Nanobody variants against mannose-6-phosphate isomerase

The target is mannose-6-phosphate isomerase from Methanopyri: MTVSAEGERGPCGRVRELYSNDKVSVAEVSVRGEGEEHYHRRTFEVYYVIDGRGKVVLNGRPVDVGPGDVVAIEPGTRHKVIGNLRMLVVCIPPFDPEDVYRV

The starting nanobody, numbered sequentially along its chain: EVKLVESGGGLVQPGGSLRLSCAASGGTADSDVMGWYRQTPGKQRDLVADIDDVGNTNYGDSVKGRFTISRDNTKNTVYLQMNSLKPEDTAVYYCARQLIIRIRRGYAVYLYWGQGTQVTVSS

This is the structural model for those sequences.
Amino acid sequence: MTVSAEGERGPCGRVRELYSNDKVSVAEVSVRGEGEEHYHRRTFEVYYVIDGRGKVVLNGRPVDVGPGDVVAIEPGTRHKVIGNLRMLVVCIPPFDPEDVYRV
Amino acid sequence: EVKLVESGGGLVQPGGSLRLSCAASGGTADSDVMGWYRQTPGKQRDLVADIDDVGNTNYGDSVKGRFTISRDNTKNTVYLQMNSLKPEDTAVYYCARQLIIRIRRGYAVYLYWGQGTQVTVSS
């Protein structure tokens, strides 16, 4: 079994899943520029910034983020990421591509 | 402390109307989106409608055209006018408020809930 080092593109940028079970998923996400604005109906997300700087836009309001910062995002929150960022993204329940709604 | 007080639920015949209201108090935040979610037993809460502090609205697909959300910022109160009600609209309706909160390192969007009000559309 081989795992791509580049990961796959998703709404938040390039995504490399690190772990998943029936309760939670954890991915490494790299953003260069501006991700697509979206929301989830069921999924709670936590971002942890590993490296870089940028903004997370939450319901249209940008907040600045840098290494070590956490952004917790309840379902229903419209959000996107802007900047040059590498993050862990935790999804509870696990990330579901069918639970991604574009704005 | 954030408090949300819902009212206006009840029993109605199919085709009827109800108006829900939710008064919010407390909390200081950078963003204020309020709205309604509904839940039937065994299912997760689904968005019905929300509205931000400048009047932009969003509706769930199943209620668009039948429900209207509005907001009175002077009373910090949102209203949901529900017309052409169907048995499928039977649910507990929860007022919800989204606030962006500065935390020790970063930010959180918290979703605060009211106690819920039952809407029953009898066949």

None of these binders has been made or assayed, so every structure and every effect on binding is a prediction.

The first candidate, A108M in the binder's CDR3, is predicted to destabilize the complex severely. Ala108 only grazes the target's Ala72, and with methionine in its place the nanobody cannot be placed on the target with confidence. There may be too little room for a long side chain, although there are no reliable new contacts to confirm this. The starting design remains the current lead.

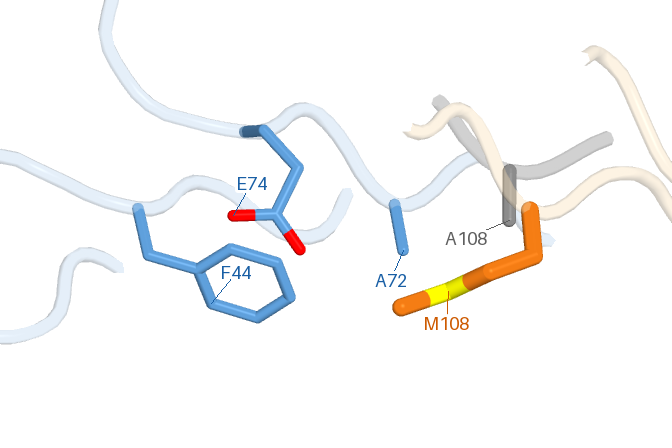
A108M beside target residues Phe44, Ala72 and Glu74, with the old side chain in gray, the new one in orange and the target's residues in blue. Throughout, dashed lines are the polar contacts of just the one model drawn; only those that persist from model to model count as bonds in the text.

With R105Y, also in CDR3, the nanobody is expected to be a weaker binder. Arg105 forms a salt bridge with the target's Asp69, hydrogen bonds to the backbone of its Pro67 and Gly68, and pairs main chain to main chain with its Val70. The tyrosine variant has no dependable binding mode, plausibly because a neutral ring cannot replace arginine's charge and hydrogen bond donors. The swap is dropped.

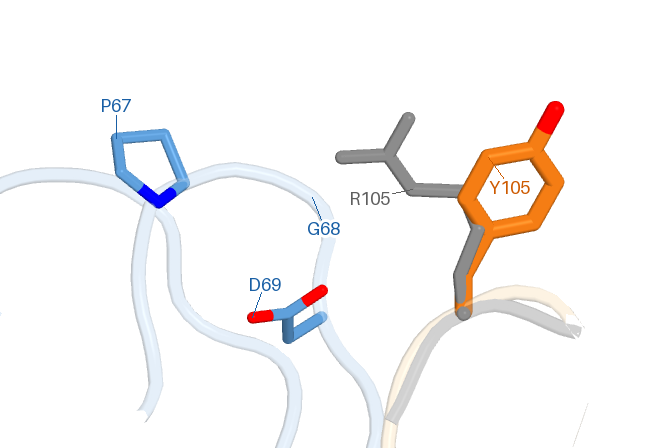
R105Y with target residues Pro67, Gly68 and Asp69.

Y107G, further along the same loop, is predicted to destabilize the complex greatly. The binder's Tyr107 rests against target Val63, while its backbone hydrogen bonds to Val70 and Ala72 in a target strand. With glycine, the position of the binder becomes uncertain. Glycine could in principle make the same backbone bonds, so the likely costs are lost packing and a floppier loop. Tyr107 stays.

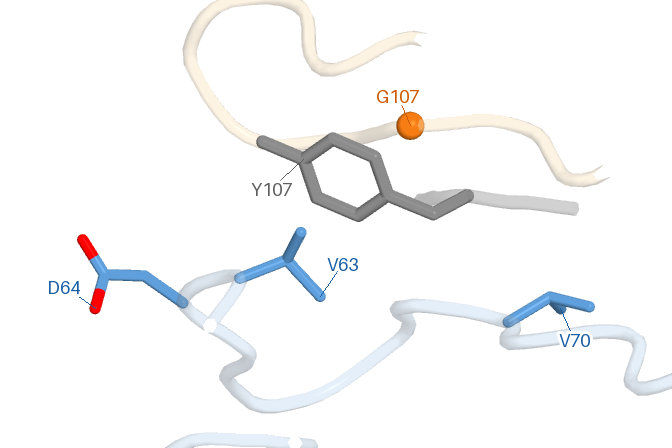
Y107G, laid onto the earlier design's pose, with target residues Val63, Asp64 and Val70.

Q98T, near the start of CDR3, is predicted to stabilize the complex. Gln98 hydrogen bonds to the target's Asn59 and Thr77, whereas the shorter Thr98 keeps only the bond to Asn59. Elsewhere, binder Gln44 leaves target Arg42 to hydrogen bond with Tyr39 and lie against Tyr101, binder Asp52 settles against target Arg61, and binder Leu111 loses its packing on target Glu74. The local contacts do not explain the gain, which may come from a small change in how the nanobody sits. This candidate becomes the current lead.

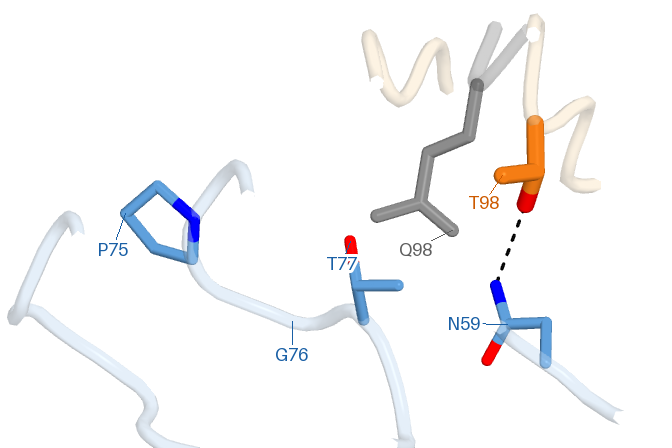
Q98T with target residues Asn59, Pro75, Gly76 and Thr77.

Adding the CDR3 swap L111A to that lead is expected to give a much weaker binder. Leu111 lies against Gly76 in a target loop, and the alanine variant yields no trustworthy arrangement of the two proteins. A methyl group is probably too short to cover this surface, and the lead keeps its leucine.

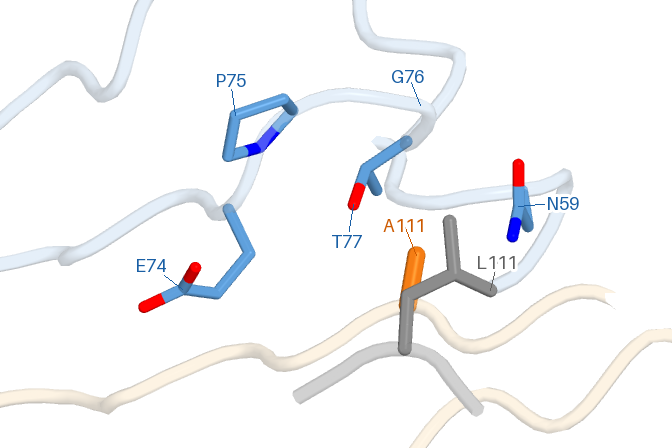
L111A with target residues Asn59, Glu74, Pro75, Gly76 and Thr77.

At the same position, L111T is predicted to destabilize the complex. Thr111 still touches the target's Gly76, adds packing against Thr77, and hydrogen bonds to Asn59 and Thr77. Binder Val109 gains a backbone bond with target Glu74, while binder Gln44 loses its bond to target Tyr39. The added polar contacts may not repay the cost of stripping water from them and giving up a larger hydrophobic side chain. The lead is unchanged.

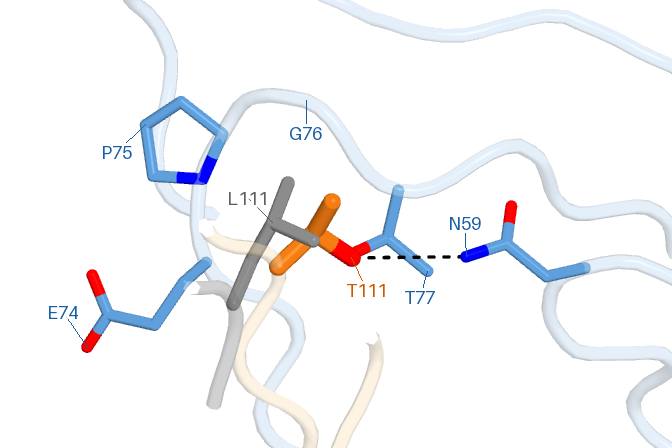
L111T with target residues Asn59, Glu74, Pro75, Gly76 and Thr77.

The candidate with D52S, in CDR2, is expected to be a stronger binder. Asp52 both leans on the target's Arg61 and forms a salt bridge with it. Ser52 keeps the packing without the charge, and the binder's Val54 now meets Arg61 too. A small, neutral residue may let CDR2 fit around the arginine well enough to outweigh the lost salt bridge. D52S joins Q98T in the current lead.

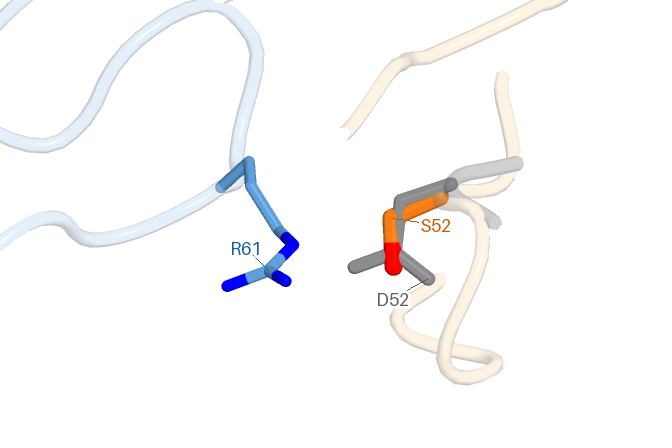
D52S with the target's Arg61.

Back in CDR3, R105W is predicted to destabilize the complex. In the current lead, Arg105 hydrogen bonds to the backbone of target Pro67 and Gly68 and lies against Gly68. Trp105 retains only the main-chain pairing with target Val70, and binder Ile103 loses its contact with that valine. Taken with the tyrosine result, this suggests that the target's exposed backbone suits arginine's donors better than an aromatic ring. Arg105 is retained.

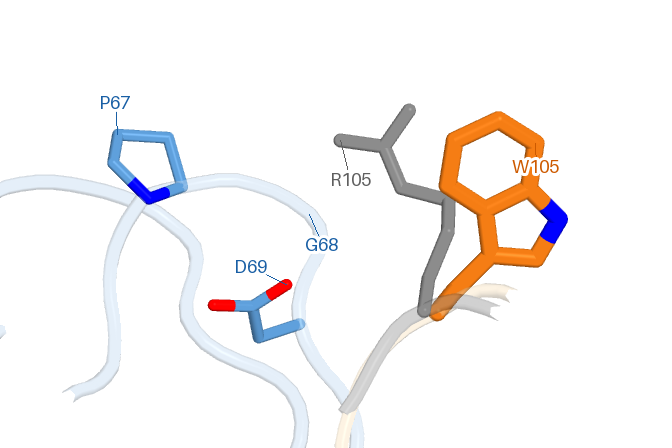
R105W with target residues Pro67, Gly68 and Asp69.

Y110R, another CDR3 swap, is predicted to stabilize the complex. Tyr110 hardly reaches the target's Glu74, but Arg110 forms a salt bridge with it. The long, positively charged side chain seems to make use of an acidic group that tyrosine leaves largely unengaged. The current lead now carries Q98T/D52S/Y110R.

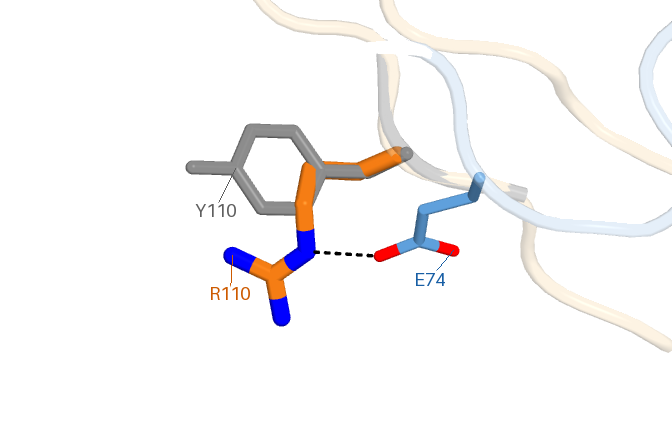
Y110R with the target's Glu74.

S52I changes the CDR2 position again, and the result is expected to be a weaker binder. Like serine, Ile52 sits against target Arg61, but binder Asp53 loses its salt bridge to that arginine and binder Val54 loses its packing there. A new hydrogen bond from binder Ser31 to Arg61 and new packing of binder Thr98 on target Asn59 apparently do not compensate. The branched side chain probably crowds its neighbors away from Arg61, and Ser52 stays.

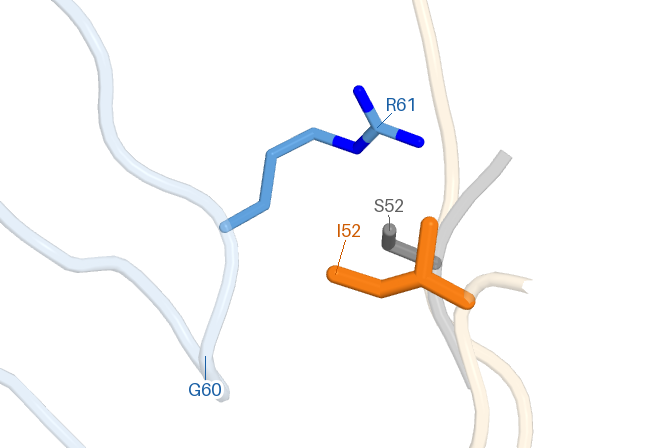
S52I with target residues Gly60 and Arg61.

In CDR3, G106S is predicted to destabilize the complex. Gly106 makes only glancing contact with the target's Asp69 and Val70. Ser106 presses against Val70, while binder Ile103 loses its own contact there. Binder Arg102 gains a salt bridge with target Asp69, and binder Tyr107 gains a hydrogen bond to the backbone of target Asp64 and packing on Val65. These gains leave the outcome unexplained, though the loop may prefer a shape that glycine adopts most easily. The swap is not kept.

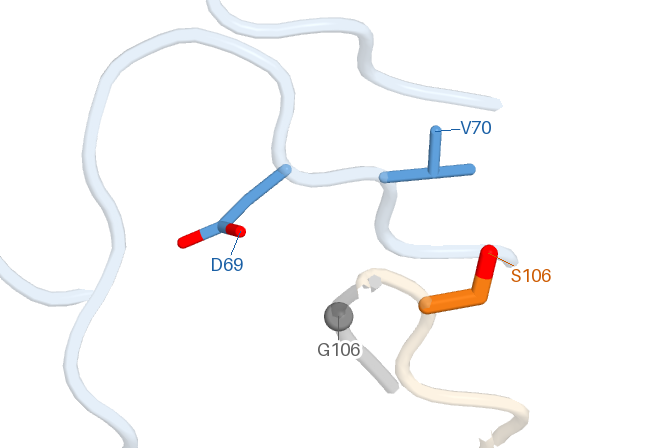
G106S with target residues Asp69 and Val70.

The CDR2 candidate D50W is expected to be a far weaker binder. Asp50 forms a salt bridge with the target's Arg78, which Trp50 trades for contact with Gly60. Binder Tyr37 also loses its hydrogen bond to Arg78, and binder Val33 and Ser52 come away from target Asn59 and Arg61, respectively. New packing appears between binder Gln44 and target Tyr101, and between binder Thr98 and target Asn59. Both the missing charge and the bulk of the ring are likely to contribute, and the lead keeps Asp50.

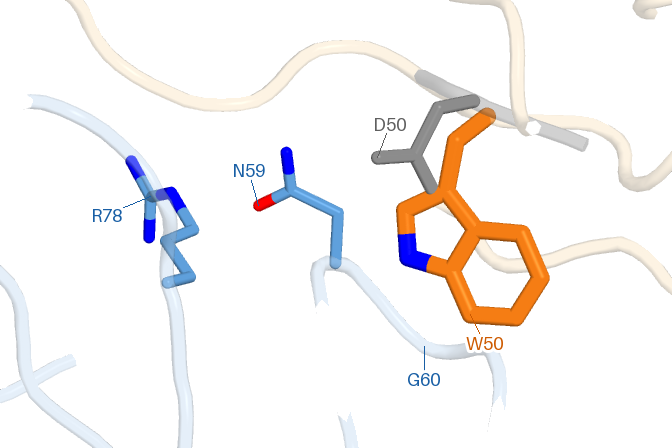
D50W with target residues Asn59, Gly60 and Arg78.

G106P is predicted to destabilize the complex severely. Where the binder's Gly106 brushes target Asp69 and Val70, the proline variant gives no reliable fit to inspect. Proline restricts the backbone, and here it falls between binder Arg105 and Tyr107, both of which pair with the target's strand. It may distort that pairing. The lead stays as it is.

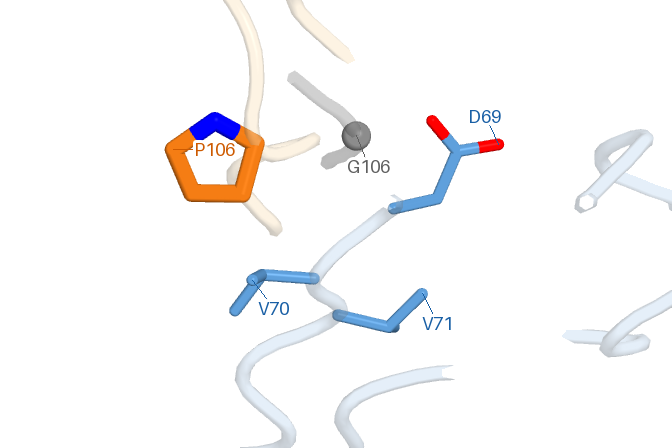
G106P with target residues Asp69, Val70 and Val71.

With G106K, the nanobody is expected to be a much weaker binder. Lys106 scarcely touches target Val70. As with serine, binder Arg102 gains a salt bridge to target Asp69, binder Tyr107 reaches target Asp64 and Val65, and binder Ile103 leaves Val70. In addition, binder Leu111 loses its backbone hydrogen bond to target Glu74. Lysine appears to rearrange the loop while offering little of its own, and Gly106 is retained.

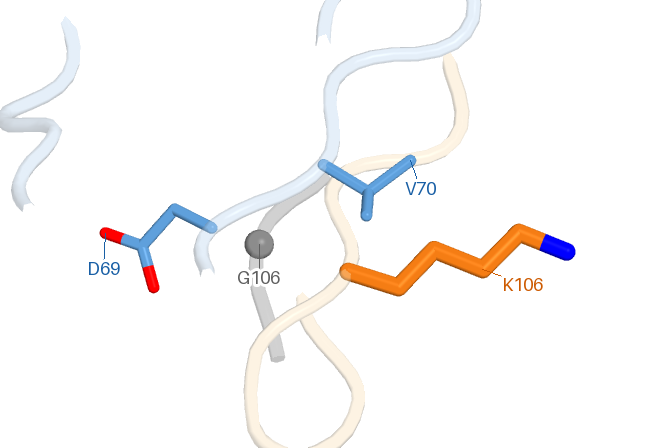
G106K with target residues Asp69 and Val70.

L111M is predicted to leave the stability of the complex about the same. Met111 preserves leucine's backbone hydrogen bond to target Glu74 and its contact with Gly76, and also reaches Thr77. Alongside the alanine and threonine results, this suggests that the position needs a sizable hydrophobic side chain more than one exact shape. The current lead continues with Leu111.

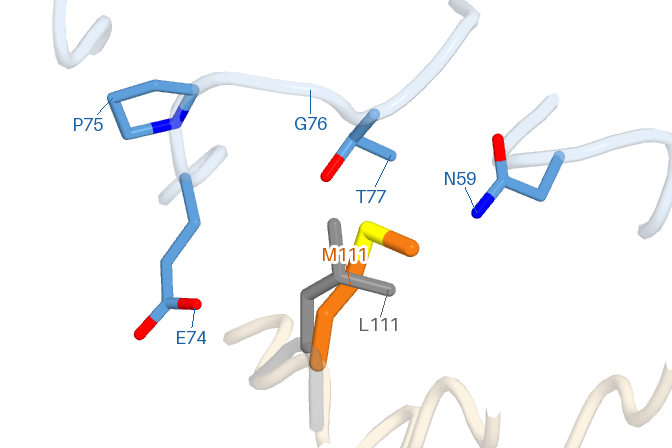
L111M with target residues Asn59, Glu74, Pro75, Gly76 and Thr77.

The CDR3 swap I100L is predicted to destabilize the complex greatly. Ile100 nestles against the target's Leu58 and Arg61, whereas Leu100 contacts Val63 instead. Binder Val33 loses its packing on target Asn59, and binder Ser52 and Val54 lose theirs on Arg61, although binder Gln44 and Thr98 gain packing on target Tyr101 and Asn59, respectively. The two side chains are the same size, so the position of the branch probably matters, perhaps by helping to seat CDR1 and CDR2. Ile100 stays.

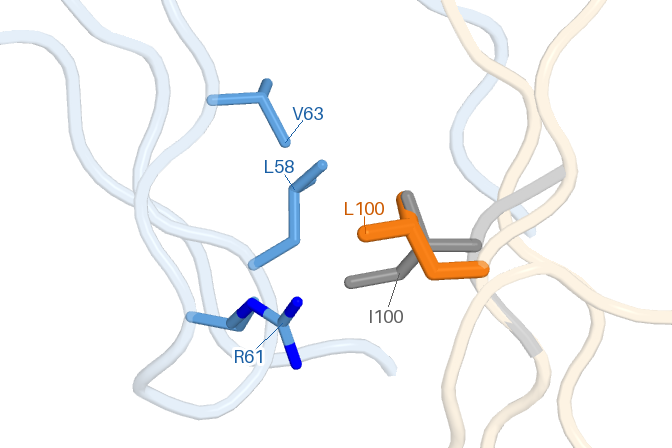
I100L with target residues Leu58, Arg61 and Val63.

The best design overall is D52S/Q98T/Y110R, which has a confidently modelled interface and is expected to be a much stronger binder than the starting nanobody.

Its sequence is: EVKLVESGGGLVQPGGSLRLSCAASGGTADSDVMGWYRQTPGKQRDLVADISDVGNTNYGDSVKGRFTISRDNTKNTVYLQMNSLKPEDTAVYYCARTLIIRIRRGYAVRLYWGQGTQVTVSS

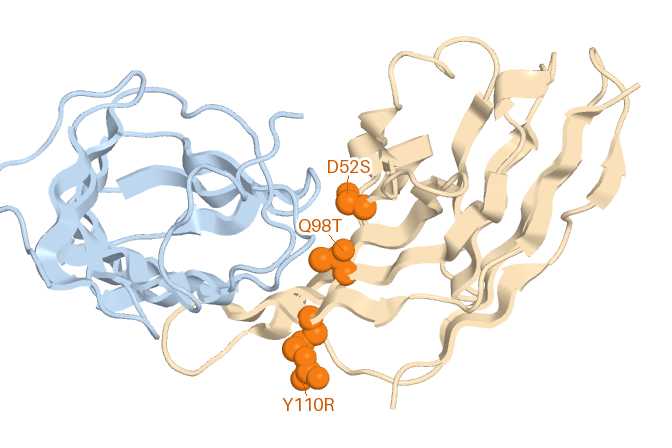
The whole final complex, with the target in pale blue, the binder in pale orange and the side chains of D52S/Q98T/Y110R as orange spheres.

Against this target, the predictions favor a CDR3 that runs along the strand holding Val70 and Ala72, paired through the backbone of binder Arg105, Tyr107 and Val109. They favor arginine at 105 for the target's Pro67, Gly68 and Asp69, and another at 110 for its Glu74. Packing is best served by isoleucine at 100 against target Leu58 and Arg61, tyrosine at 107 against Val63, and leucine or methionine at 111 over Gly76. At 98, threonine is preferred to glutamine beside target Asn59. In CDR2, the preference is for aspartate at 50 to meet target Arg78, and a small, neutral serine at 52, with binder Asp53 and Val54 also engaging target Arg61.

The predictions disfavor replacing the binder's Gly106, adding bulk at 50, 52 or 108, putting an aromatic ring at 105, trimming 107 or 111, and even exchanging isoleucine for leucine at 100. Extra contacts alone are a poor guide here, since several swaps that add them are still expected to weaken binding.